# A helical minibinder against ferredoxin

The target was ferredoxin, a small iron–sulfur electron carrier. Its site was made mostly of loops, with nonpolar residues beside acidic ones.

Target sequence: MPKKSLPKIDNDTCIGCSACISACPVSVLEMDGDKAVLKDAAGCTSCGACVDSCPVSAIAMEDRDA

Starting binder, 88 residues: SAVIIDAAAAIKKVFDAHLDDVEDNHGDLSDDDIDDIADDFADDLNDELDKVKKKHPDLSDEERAMIKRWKKRAKKAFKKKGKKIINS

In silico complex, binder last:
Amino acid sequence: MPKKSLPKIDNDTCIGCSACISACPVSVLEMDGDKAVLKDAAGCTSCGACVDSCPVSAIAMEDRDA
Amino acid sequence: SAVIIDAAAAIKKVFDAHLDDVEDNHGDLSDDDIDDIADDFADDLNDELDKVKKKHPDLSDEERAMIKRWKKRAKKAFKKKGKKIINS
């Protein structure tokens, strides 16, 4: 199965600022409570904008089965 | 809002600077050292967020509470990231 570069958000590190949601050009991230989550892996373009936006480095790109 | 963007940028600036220092010196650091550095991080972050608050004199009570909450969570996040680096 082809792997896809997807954001992995560390919930314990996330501060809930929503910067990554604003940065995503395809809107595949959302708030679940006060933490960011990937809601649509298939829609992700693997651009990494969410990683760059995170002020506490809670997001890393990880190769996963899409 | 402009204050949310400025507050996140202030956190990123201070967070990246202190975490880079941890990465550069991680072989010599203990968990207690990370806790001490996190106190320094929190002090520096207070200074940077004070500049943000002065730039935005009409902050709502909700925006003030949000900045206070993010500051507290950023310190917790720093401790976790720093300890992960030195224990990797």
């Amino acid at each position: 199965m082809p792997k896809k570069s997807l954001p992995k958000i560390d919930n314990d590190t996330c501060i809930g600022c929503s910067a990554c949601i604003s940065a995503c050009p395809v809107s595949v991230l959302e708030m679940d409570g006060d933490k960011a989550v990937l809601k649509d892996a298939a829609g992700c373009t693997s651009c990494g904008a969410c990683v760059d936006s995170c002020p506490v480095s809670a997001i890393a790109m990880e190769d996963r089965d899409a | 809002s402009a204050v949310i963007i400025d507050a996140a940028a202030a956190i990123k600036k201070v967070f990246d600077a202190h975490l880079d220092d941890v990465e550069d010196n991680h072989g010599d650091l203990s968990d207690d050292d990370i806790d001490d550095i996190a106190d320094d991080f929190a002090d520096d972050l207070n200074d940077e967020l004070d500049k943000v608050k002065k730039k935005h004199p009409d902050l709502s009570d909700e925006e003030r509470a949000m900045i206070k909450r993010w500051k507290k969570r950023a310190k917790k996040a720093f401790k976790k990231k720093g300890k992960k680096i030195i224990n990797s």

In the starting model, binder helix 1 lay against the target's P55 and V56. Helix 3 ran across the target's I15 and C17 and reached its D10, D12, T13, D34 and S57. Every structure here was computed, and every binding outcome was inferred from those structures without any measurement.

Each mutant was compared with the baseline, the best design up to that point, and was set aside unless it replaced it. Changes are always written in binder numbering.

## The I15–C17 loop and its neighbors

For R73F, predicted binding to the target was lower. Arginine had lain against the target's I15, hydrogen-bonded to its backbone and formed a salt bridge with its D34. Phenylalanine kept only the nonpolar contact. The polar interactions apparently outweighed any cost of placing a positive charge near the target's K35.

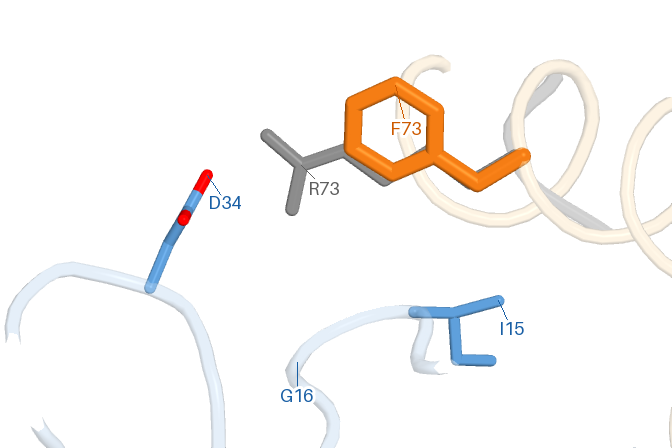
R73F beside target I15, G16 and D34, with the old side chain in gray, the new one in orange and target residues in blue. Dashes in these pictures mark polar contacts in a single prediction; the discussion ignores those that don't recur across predictions.

I4N improved predicted binding and became the baseline. Isoleucine had only grazed the target's C17, and asparagine made no consistent contact with the target, so the contacts did not explain the gain.

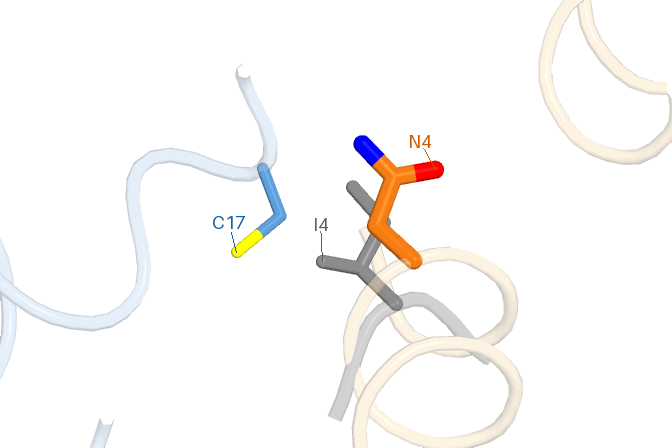
I4N near target C17.

With F15L, the computed binding verdict worsened. Leucine still touched the target's V56, as phenylalanine had. Binder A8 picked up the target's P55, but binder I11 lost it, and binder K12 lost a hydrogen bond to the target's D52 backbone. The smaller side chain may have seated helix 1 differently.

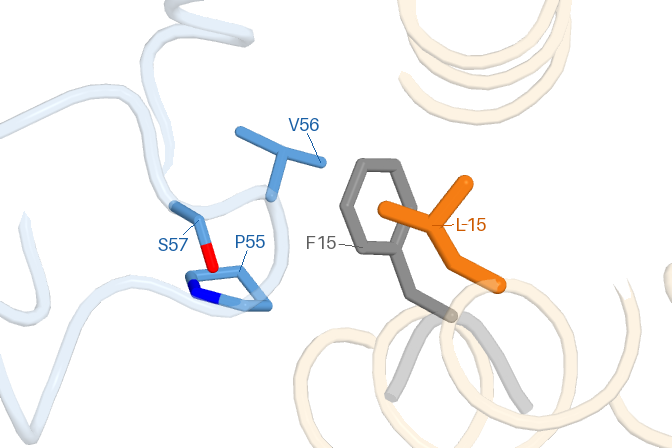
F15L beside target P55, V56 and S57.

For W70L with K72R, predicted binding was higher, and both changes entered the baseline. Leucine covered the target's I15 and C17 just as tryptophan had, while neither residue at 72 held a contact.

Elsewhere, binder N4 gained hydrogen bonds to the target's S18 and C17 backbone, and binder I5 reached the target's A19. The binder gave up K12's bond to target D52, A77's contact with target T13 and K80's packing against target D12. This suggested a shift in seating, though neither change could be credited alone.

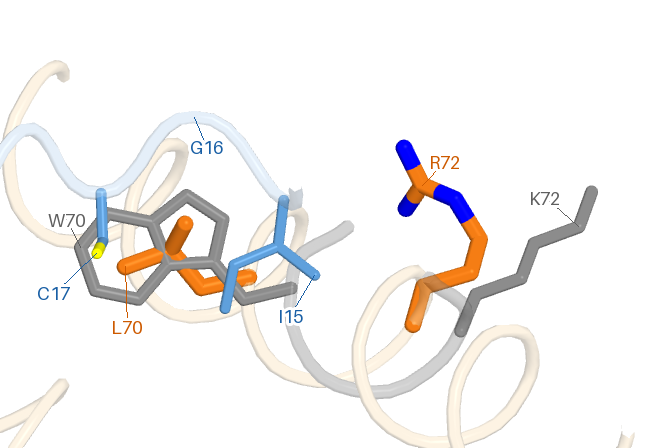
W70L and K72R, with target I15, G16 and C17.

F15Y with K81R left predicted binding about the same. Tyrosine kept the ring against the target's V56 and added a hydrogen bond to its backbone. Lysine 81 had touched the target's S57 and bonded to its backbone, whereas arginine found no lasting partner.

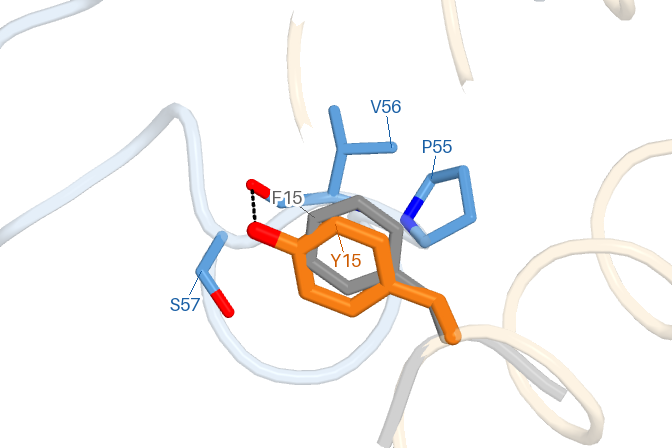
F15Y beside target P55, V56 and S57.

The computed verdict for L70D was far worse. Aspartate still touched the target's I15 but lost C17. Binder R69 gained a bond to the target's G16 backbone, while binder N4 and I5 lost their hold on target C17, S18 and A19. A short, charged side chain probably suited this nonpolar patch poorly, since covering a carboxylate strips away its water.

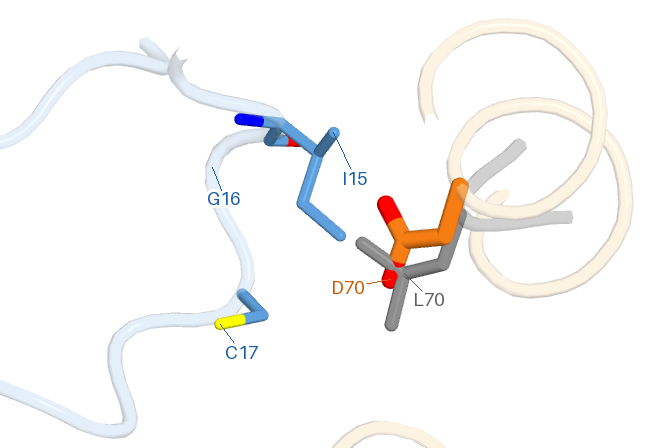
L70D beside target I15, G16 and C17.

## Helix 1 and the crossing helix 3 contacts

For I11K, predicted binding was far lower. Isoleucine had rested against the target's P55, and with lysine the complex could not be modelled with confidence. Burying a charge against the proline ring was a plausible cause, but there were no reliable new contacts to inspect.

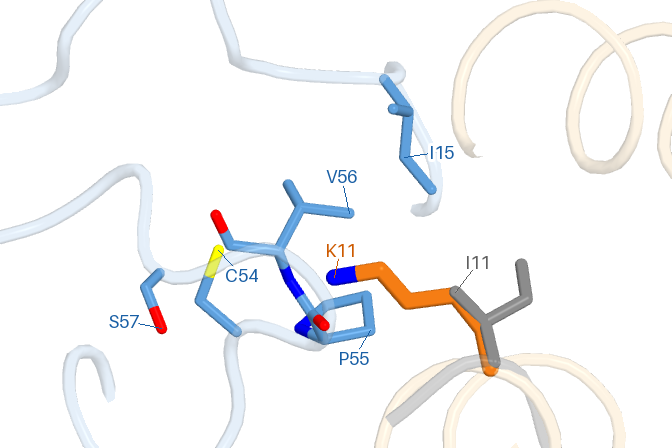
I11K laid onto the earlier design's pose, with target I15, C54, P55, V56 and S57.

N4M weakened predicted binding. Asparagine's hydrogen bonds to the target's S18 and C17 backbone disappeared, and methionine formed nothing lasting in their place. Binder I5 also left the target's A19. A small polar group seemed to fit this loop edge better than a long nonpolar one.

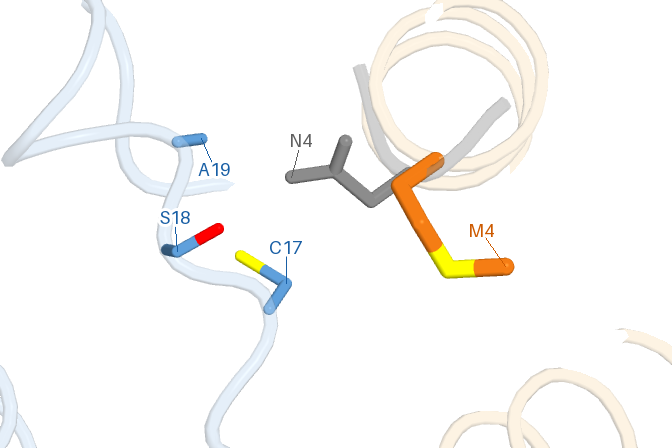
N4M near target C17, S18 and A19.

With R73A, the computed verdict worsened. Alanine still touched the target's I15 but could supply neither the backbone hydrogen bond nor the salt bridge to target D34. A small side chain had now lost the same interactions as a bulky one, which pointed to arginine's charged tip.

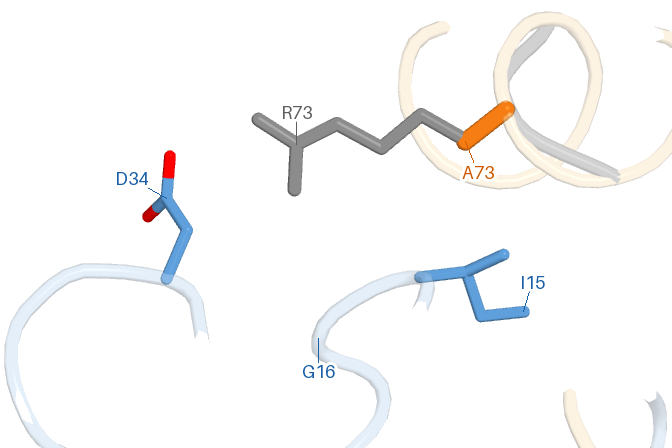
R73A beside target I15, G16 and D34.

For F15Y alone, predicted binding was about steady. Tyrosine again kept the contact with the target's V56 and bonded to its backbone. Binder K81 lost its contacts with the target's S57, possibly offsetting the new bond. That loss had therefore not required K81R.

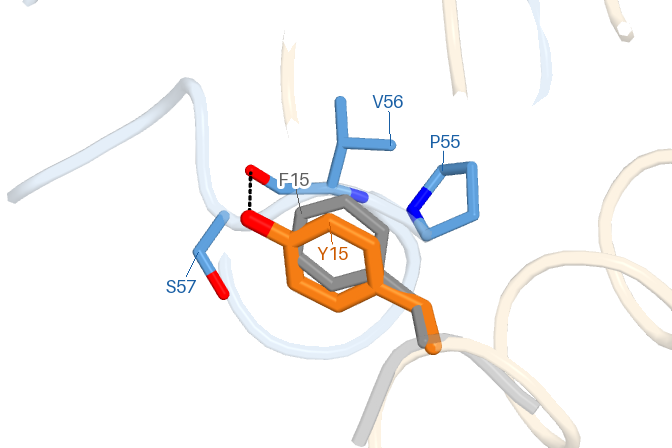
F15Y beside target P55, V56 and S57.

N4L weakened predicted binding. Leucine leaned against the target's C17 but could not replace asparagine's hydrogen bonds. Binder I5 again lost target A19, although binder A77 and K80 regained packing with target T13 and D12, respectively. Nonpolar contact at position 4 looked like a poor trade for polar bonding.

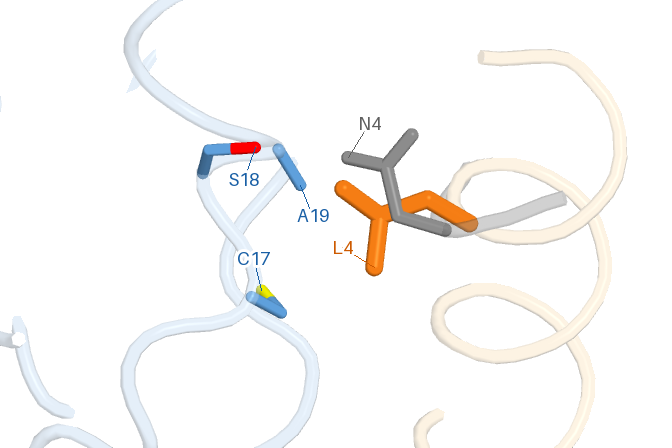
N4L near target C17, S18 and A19.

With I5L, the computed verdict improved, and this mutant became the baseline. Isoleucine had touched only the target's A19, while leucine also reached S22 in the target helix. Leucine branches farther from the backbone, which probably let it cover more of that surface. The gain came despite binder N4 losing its bond to target S18.

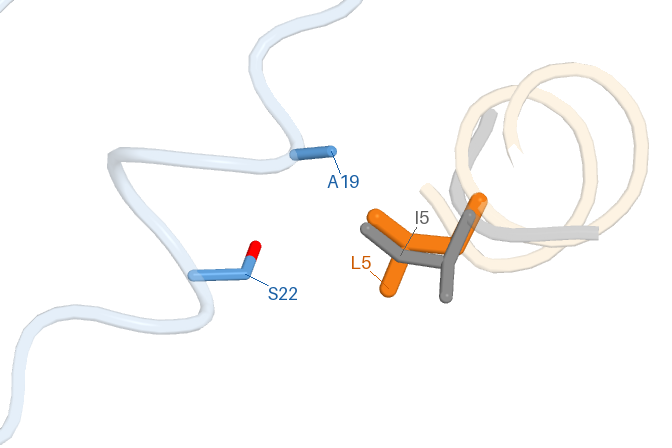
I5L beside target A19 and S22.

For R73S, predicted binding was lower. Serine kept contact with the target's I15 but lost the backbone bond and the D34 salt bridge, even as binder N4 recovered target S18. Polarity alone seemed insufficient without arginine's length and charge.

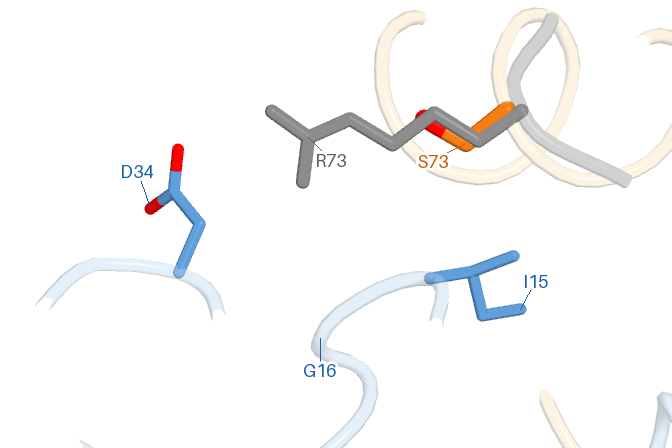
R73S beside target I15, G16 and D34.

## Around P55, V56 and I15

I11V greatly weakened predicted binding. Valine kept isoleucine's contact with the target's P55 and also touched its I15, while binder L5 lost target S22. These modest differences did not explain so large a drop. With I11K, the result suggested that position 11 needed a close fit as well as nonpolar character.

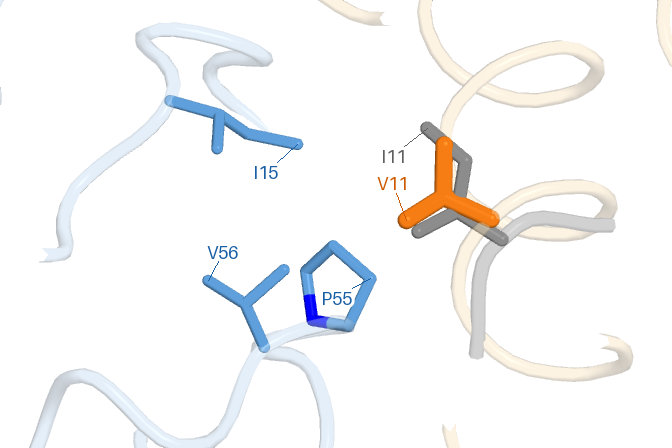
I11V beside target I15, P55 and V56.

For K12D with F15M, the computed verdict worsened. Aspartate touched the target's P55 as lysine had, but methionine only brushed P55 and V56, where phenylalanine had sat firmly against V56. Binder K81 moved its backbone bond from target S57 to V56, which it also touched, and binder N4 regained target S18. Either the lost ring or the added negative charge near target D52 could have been responsible.

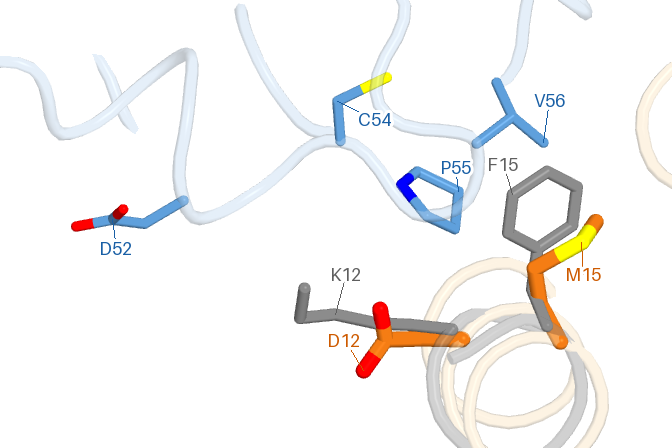
K12D and F15M, with target D52, C54, P55 and V56.

For R73A, now in the baseline carrying L5, predicted binding was far lower. Alanine again kept only the contact with the target's I15, losing the backbone bond and the D34 salt bridge. Binder N4 regained target S18. The contacts did not show why the penalty was larger this time.

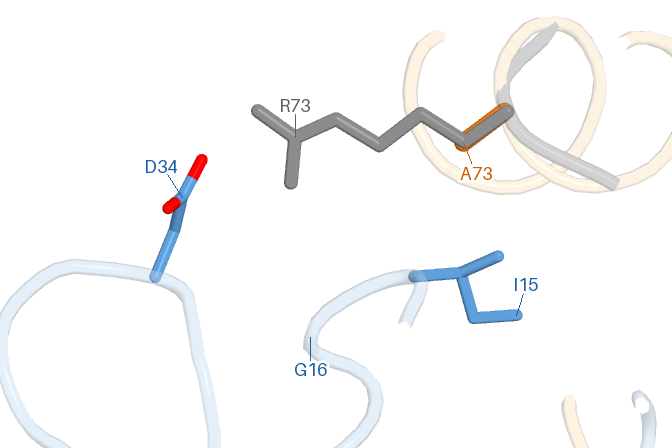
R73A beside target I15, G16 and D34.

K12S with A77H greatly weakened predicted binding. Serine kept the contact with the target's P55. Histidine touched the target's V56, like alanine, and added a bond to its backbone. Binder N4 and L70 also gained target S18 and G16, respectively.

However, binder F15 lost target V56, binder K80 lost its salt bridge to target D10, and binder K81 lost its bond to target S57. Histidine may have crowded its neighbors, though its effect was not separated from serine's.

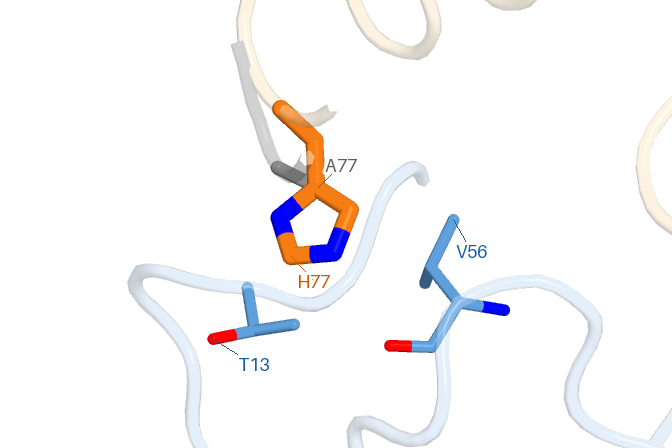
A77H beside target T13 and V56.

For F15I with A77R, the computed verdict was far worse. Isoleucine made only glancing contact with the target's P55 and V56. Arginine kept alanine's contact with V56 and added packing and a hydrogen bond to target T13. Binder N4 regained target S18, but binder K80 lost the D10 salt bridge and K81 left target S57. Both mutants with a larger residue at 77 had thus disturbed these lysines, although each carried a second change.

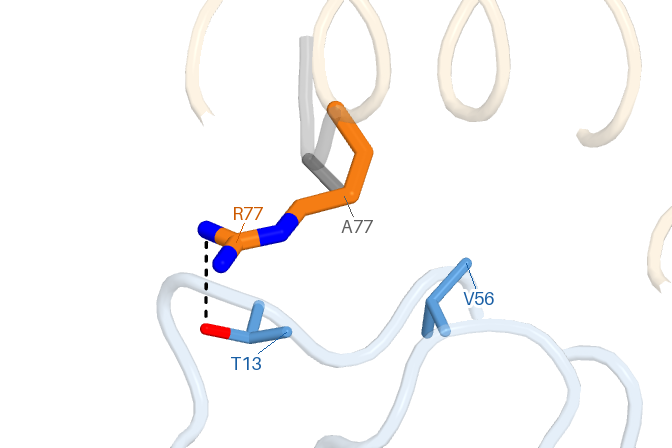
A77R beside target T13 and V56.

For L70Y, predicted binding was about steady. Tyrosine covered the target's I15 and C17, as leucine had, and also touched G16. The patch evidently tolerated a ring without rewarding the extra contact.

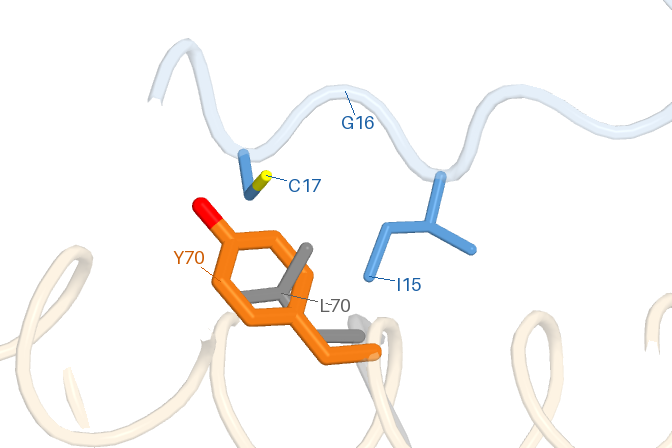
L70Y beside target I15, G16 and C17.

## The whole interface

The best design carried I4N, I5L, W70L and K72R. It was predicted to bind far better than the start, with a confidently modelled interface.

Final sequence: SAVNLDAAAAIKKVFDAHLDDVEDNHGDLSDDDIDDIADDFADDLNDELDKVKKKHPDLSDEERAMIKRLKRRAKKAFKKKGKKIINS

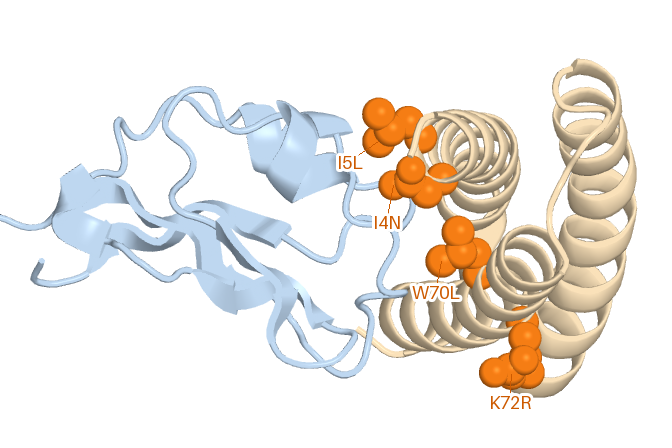
The final complex, with the target in pale blue, the binder in pale orange and side chains that differ from the start as orange spheres.

On helix 1, the predictions favored isoleucine at 11 against the target's P55, and an aromatic ring, phenylalanine or tyrosine, at 15 against its V56. They favored leucine at 5 over target A19 and S22, and asparagine at 4, bonded to the target's C17 backbone.

On helix 3, they favored arginine at 73, linking the target's I15 backbone and D34, and leucine or tyrosine at 70 over target I15 and C17. Less directly, they supported a small residue at 77, which left binder K80 paired with target D10 and D12, and binder K81 with target S57.

The predictions disfavored lysine or even valine at 11, aspartate at 70, nonpolar residues at 4, nonaromatic residues at 15 and every tested replacement of R73. Added contacts did not reliably help, particularly when existing ones were lost alongside them.